User: A tryptophan on a strand stands out at this site on a Sphingomonadales peptidase inhibitor I78 family protein. How does my 86-residue minibinder meet it?

Target: MRMAIVGLMMLGLSACAGAGSEGPATPPATAEGPCRNDGLDGFTGQKASAEVGAALLKASGAKTLRWGGPGMAMTMDFRPDRLTVSYDDAMVITSARCG

Starting binder: SNFEKAMKKAEMMRYLVSSYKDFAEQLDQISKMKNPDRKKIMLEIYKEQLEYFQEMIEEEVKDDEELQKLFKAGSKWLDKKIKKAS

The two are predicted to dock like this:
């Protein structure tokens, strides 16, 4: 995160934030939201852990992470800030997708 | 404008409530796990994810007393569920 805010843009309505450094208001989540699916394939095959979870949050931009194990019921709602990570009986990650 | 600020505050309130409900659902699924070693691992992961979320939210609501009260109430509500599941 850059420490200095320099741009004064009409699109950046929240440009006044000190700690939030980029001035533009992050708009409310659209279908795209802050979570991105790009670059997550490398996590498949890794063991579920708090450390890997933190790396997934950073890589995806998600604000929350939901873990889905074998036989767990998960709601079918879409949350644009959540990453849903599935794992198998060996605790090995099988998929990671925003939602 | 004051109206736009009110809309963003309402969105944050809904986000907080829905997020704590989501964490409660995840806890319910973990509590139903039968393998004690995997359940322990998932509870550890869950608690760290919750701490990450709560630290982020505490910073986002630091300047709004009503949002702080909702944040604290939701945290206490979920903490009671965590203690029962432990």
């Amino acid at each position: 995160m850059r420490m200095a805010i320099v741009g004064l843009m009409m699109l950046g309505l929240s440009a006044c934030a000190g700690a939030g450094s980029e001035g533009p208001a992050t708009p409310p989540a659209t279908a795209e939201g802050p979570c991105r699916n790009d670059g997550l394939d490398g996590f498949t095959g890794q063991k579920a852990s708090a450390e890997v979870g933190a790396a997934l949050l950073k890589a995806s931009g998600a604000k929350t992470l939901r873990w889905g194990g074998p036989g767990m019921a998960m709601t079918m709602d879409f949350r644009p800030d959540r990453l849903t990570v599935s794992y198998d009986d060996a605790m090995v990650i099988t998929s990671a997708r925003c939602g | 404008s004051n109206f736009e600020k009110a809309m963003k505050k309402a969105e944050m309130m809904r986000y907080l409530v829905s997020s704590y409900k989501d964490f409660a659902e995840q806890l319910d699924q973990i509590s139903k796990m039968k393998n004690p070693d995997r359940k322990k691992i998932m509870l550890e992961i869950y608690k760290e994810q919750l701490e990450y979320f709560q630290e982020m939210i505490e910073e986002e609501v630091k300047d709004d007393e009503e949002l702080q009260k909702l944040f604290k109430a939701g945290s206490k509500w979920l903490d009671k569920k965590i203690k029962k599941a432990s």

Reply: That tryptophan is the target's W67. The binder's helix 2 lies against it and the nearby Y87 and M91, while helix 1 runs past the target's charged R79, D81 and R82. All structures and outcomes here are computed, with each verdict resting on how a predicted interface scores and none on an experiment.

User: What does K8N/E11Y/S19E do in helix 1?

Reply: It is predicted to be strongly deleterious. Binder positions 8 and 11 make no steady contact before or after. S19 hydrogen-bonds to the target's R79, whereas E19 forms a salt bridge with R79 and a hydrogen bond to T64 but sits near the negative D81, and the pose shifts. Repulsion may contribute, though the three substitutions cannot be separated. The starting design remains the parent sequence.

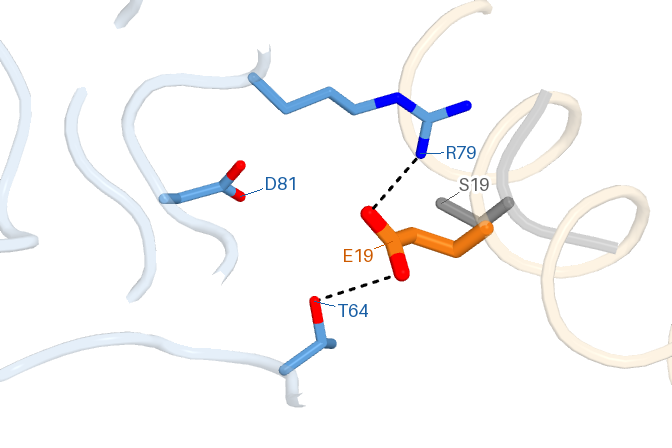
S19E beside the target's T64, R79 and D81, with the old side chain gray, the new one orange and target residues blue. The close-ups each come from a single predicted structure, whose polar contacts are dashed; the text follows the consensus of the predictions, so the two can differ.

User: And Q26N, in the same helix?

Reply: The modelled interface improves. Asparagine keeps glutamine's packing on the target's R66 and adds a hydrogen bond to the W67 backbone. The binder also shifts, gaining packing on the target's R82, M74 and A50. Being one carbon shorter probably places the amide better against the strand. Q26N enters the parent sequence.

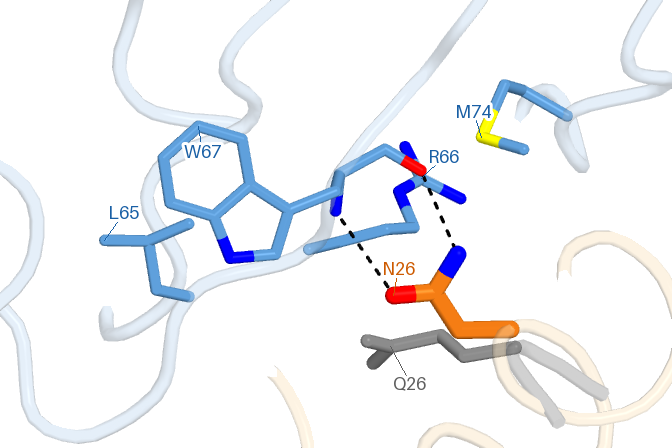
Q26N with the target's L65, R66, W67 and M74.

User: How does R38K in helix 2 compare?

Reply: It is expected to enhance affinity. Both side chains hydrogen-bond to the backbone of the target's D89 and pack on M91. Lysine also makes a salt bridge with D89, which arginine had in the starting model but lacks in the current parent. Its compact charged tip may fit this spot more easily. R38K is carried forward.

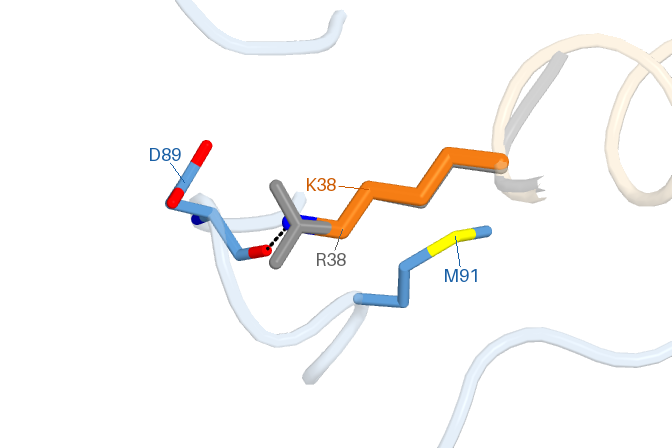
R38K near the target's D89 and M91.

User: What about F23L/Q29E/K47M?

Reply: This candidate is inferior by the score and is dropped. In helix 1, L23 loses phenylalanine's packing on the target's T64, while E29 keeps glutamine's contacts with M72 and A73 but not M74. Position 47 in helix 2 has no steady contact either way. The binder's F53 also leaves T64, so looser packing there may matter, but no single substitution can be blamed.

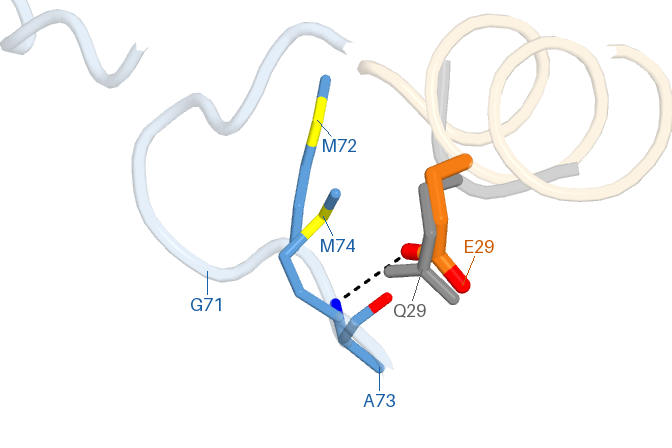
Q29E alongside the target's G71, M72, A73 and M74.

User: Does M56Q in helix 2 change anything?

Reply: It is predicted to be neutral. Methionine rests on the target's K63, and the more polar glutamine finds no steady partner. That packing seems dispensable, and the parent sequence stays as it is.

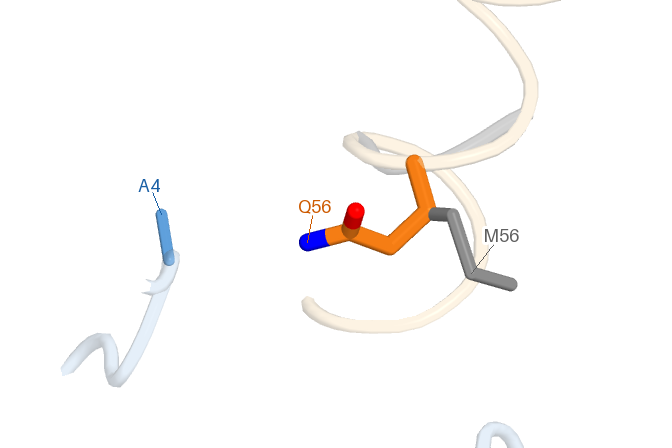
M56Q with the target's A4, the old binder overlaid on the new pose.

User: What happens with E25L in helix 1?

Reply: The modelled interface is essentially unchanged. Glutamate and leucine both only graze the target's T75, so charge or hydrophobicity here probably has little to act on. The parent keeps E25.

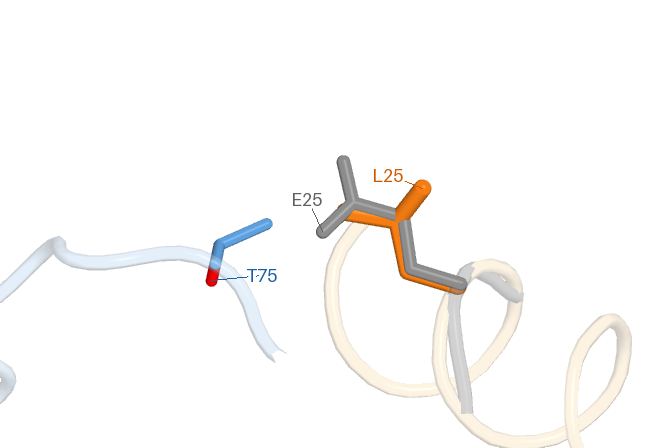
E25L next to the target's T75.

User: And F53L in helix 2?

Reply: The modelled interface deteriorates sharply. Phenylalanine packs against the target's T64, whereas leucine only brushes K63 and T64. The binder's Y15 also trades its contacts with the target's D81 for K63. Leucine is hydrophobic too, so the ring's reach and flat face are likely what count. F53 stays.

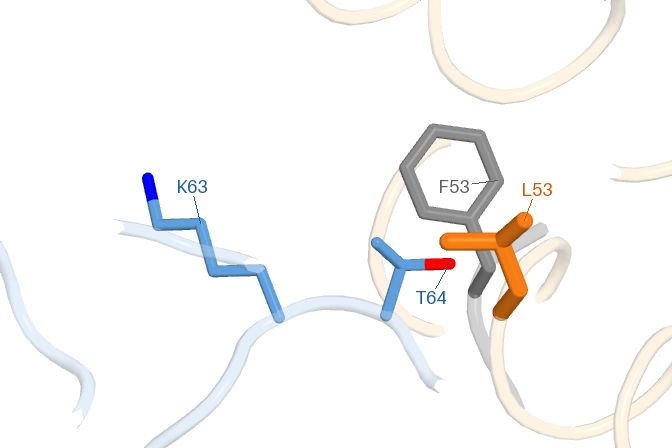
F53L facing the target's K63 and T64.

User: How does Y15S/Q29E/M33I fare?

Reply: It is expected to reduce affinity and is not kept. In helix 1, Y15 packs on and hydrogen-bonds to the target's D81, which the short serine hardly reaches, and the binder's S19 loses its hydrogen bond to the target's R79. E29 preserves glutamine's contacts, and I33, in the following loop, packs on the target's M72 as methionine does. Y15S is the likeliest cause, although it is not isolated.

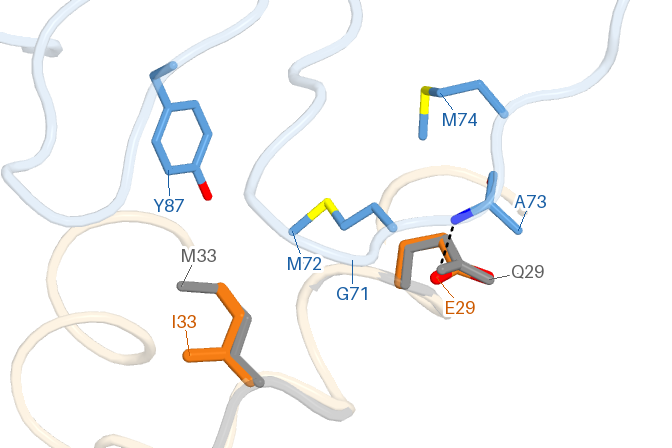
Q29E and M33I with the target's G71, M72, A73, M74 and Y87.

User: What is the outcome for F23L/Q29E/L78M?

Reply: The combination is predicted to be beneficial, and all three substitutions join the parent sequence. Here L23 retains the packing on the target's T64, and E29 holds M72 and A73 while losing M74. The binder's F53 gains packing on the target's K63, and its D22 gains a salt bridge with R79, though that bridge also appears in two inferior candidates.

This sequence differs from the F23L/Q29E/K47M candidate only at position 47 and at position 78 in helix 3. Neither makes steady contact with the target, so any effect of theirs is presumably indirect, and the contacts do not fully explain the reversal.

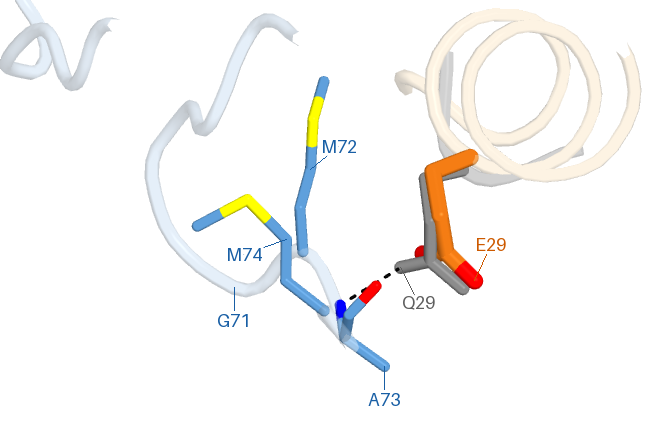
Q29E against the target's loop residues G71, M72, A73 and M74.

User: What does Y52I in helix 2 do?

Reply: It is level with the parent by the score. Isoleucine keeps tyrosine's packing on the target's L57 and adds A54, while the binder's F53 slips off the target's K63. This helical patch appears to accept either an aromatic or a branched hydrophobic side chain. The parent retains Y52.

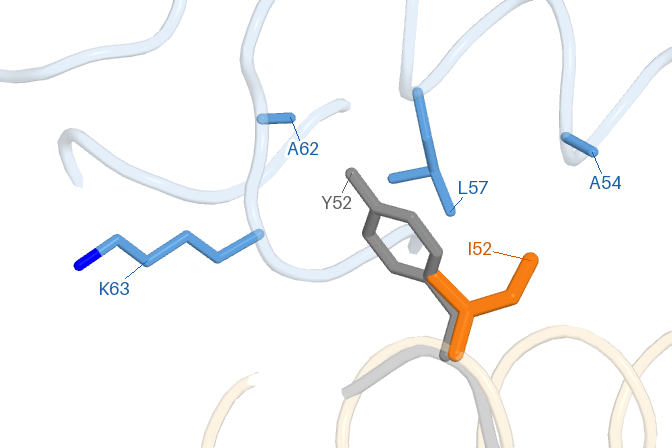
Y52I among the target's A54, L57, A62 and K63.

User: And D79A in helix 3?

Reply: No real change in affinity is expected. Neither aspartate nor alanine at binder position 79 has a steady target contact, which fits the result. The substitution is not adopted.

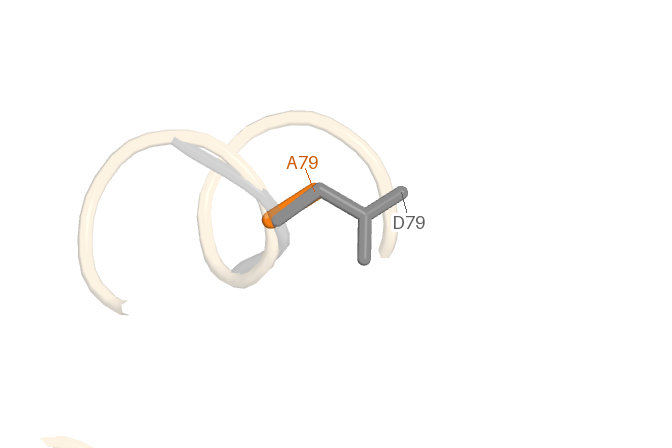
D79A, with no target residue close enough to be drawn.

User: What about M42R in helix 2?

Reply: It is predicted to be severely deleterious. Methionine nestles against the target's W67, Y87 and M91. With arginine, the model cannot place the binder reliably, so new contacts cannot be described. A long, charged side chain is plausibly a poor match for this aromatic, nonpolar patch. M42 stays.

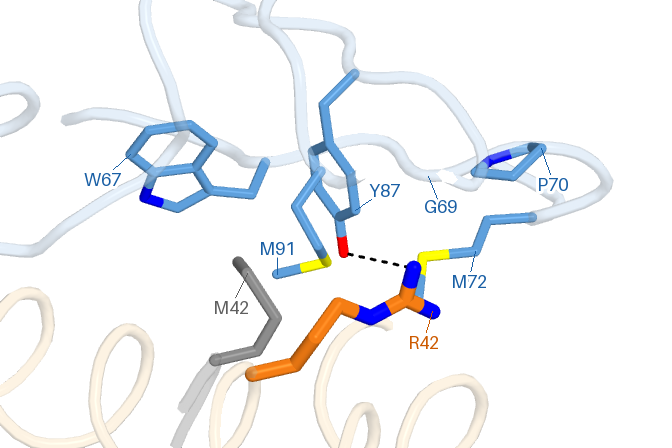
M42R with the target's W67, G69, P70, M72, Y87 and M91.

User: How does F53G compare?

Reply: It is far inferior by the score, so the parent is unchanged. The ring's packing on the target's K63 and T64 gives way to a glancing touch on K63. Glycine may also destabilize helix 2, but the similar result with leucine points to the missing ring.

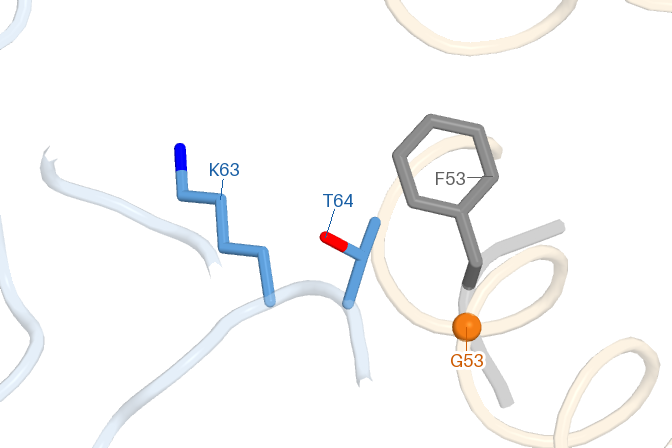
F53G opposite the target's K63 and T64.

User: What does I30F in helix 1 bring?

Reply: The modelled interface deteriorates. Isoleucine scarcely reaches the target's M72, whereas phenylalanine packs on both M72 and W67. The added contact does not explain the decline, though the ring may crowd a patch that the binder's M42 already covers. I30 is retained.

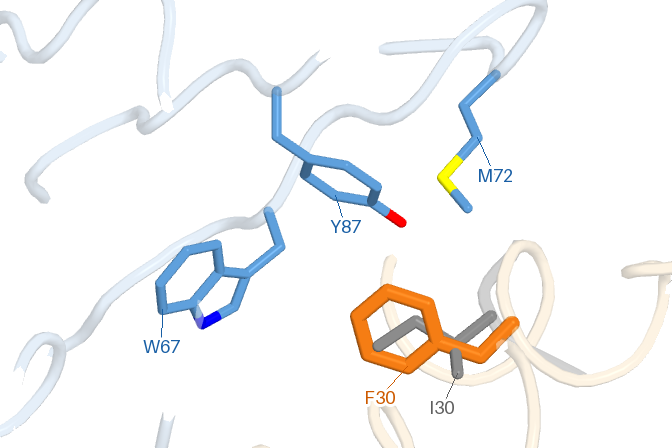
I30F near the target's W67, M72 and Y87.

User: And M33I on its own?

Reply: Its predicted effect is neutral, and the parent keeps methionine. Either hydrophobic side chain packs on the target's M72 from the binder's loop. This adds to the suspicion that Y15S drives the loss in Y15S/Q29E/M33I, although the parent sequence differs.

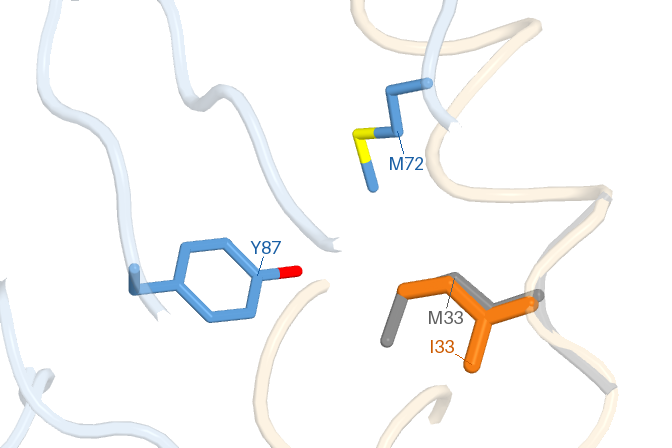
M33I beside the target's M72 and Y87.

User: What happens with E29K?

Reply: The modelled interface neither improves nor deteriorates appreciably. Glutamate packs on the target's M72 and A73 and hydrogen-bonds to the A73 backbone, while lysine bonds to the G71 backbone instead. As the pose shifts, the binder's Y15 moves from the target's D81 to R79, and its D22 escapes the like charge of D77 and picks up A73 and T75. These exchanges may cancel out. E29 stays.

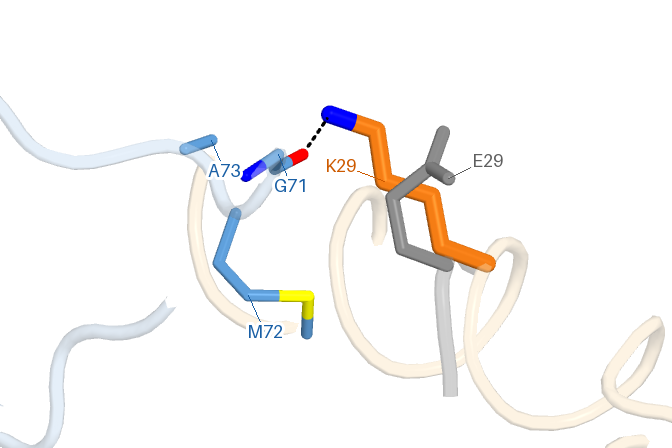
E29K with the target's G71, M72 and A73, the old binder overlaid on the new pose.

User: And Q49E in helix 2?

Reply: It is predicted to be neutral and is not carried forward. Both side chains pack on the target's L65 and hydrogen-bond to W67. Glutamate, having no side-chain hydrogen to donate, loses the bond to the L65 backbone but gains packing on W67, perhaps an even trade.

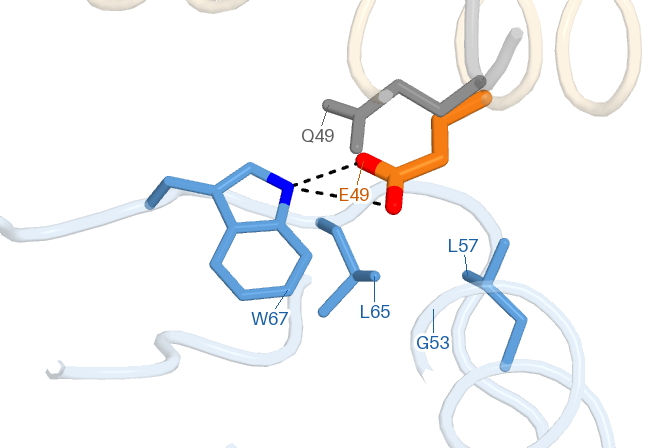
Q49E with the target's G53, L57, L65 and W67.

User: Which design is best overall, and what does this target want?

Reply: The best carries F23L/Q26N/Q29E/R38K/L78M. It is far superior to the start by the score, and its interface is predicted with confidence.

Final binder: SNFEKAMKKAEMMRYLVSSYKDLAENLDEISKMKNPDKKKIMLEIYKEQLEYFQEMIEEEVKDDEELQKLFKAGSKWMDKKIKKAS

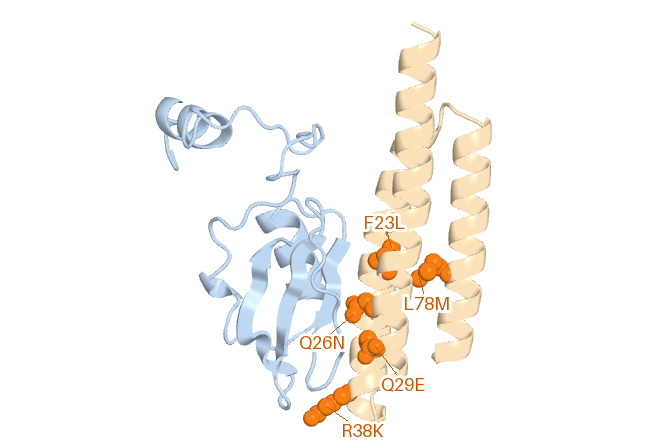
The final complex, with the target pale blue, the binder pale orange and side chains that differ from the start as orange spheres.

On the binder's helix 2, the predictions favor a flexible hydrophobic M42 against the target's W67, Y87 and M91, and an aromatic F53 on K63 and T64. They prefer lysine to arginine at 38, by the target's D89, although the final model shows only its backbone hydrogen bond and M91 packing, without the salt bridge. The binder's I41 and I45 add nonpolar packing but are never varied.

On helix 1, they favor the short amide of N26, which bonds to the target's W67 backbone. The binder's S18, S19 and D22 supply polar partners for the target's R79, with D22 also pairing with R82. Tyrosine at 15 looks worth keeping, though its contact with the target's D81 can be exchanged. L23, E29 and M78 are supported only as a set, and binder positions 25, 29, 33, 49, 52, 56 and 79 each tolerate the single substitution tried.

The predictions argue against arginine at binder position 42, smaller side chains at 53 and a bulky ring at 30, and more tentatively against an acid at 19, close to the target's D81.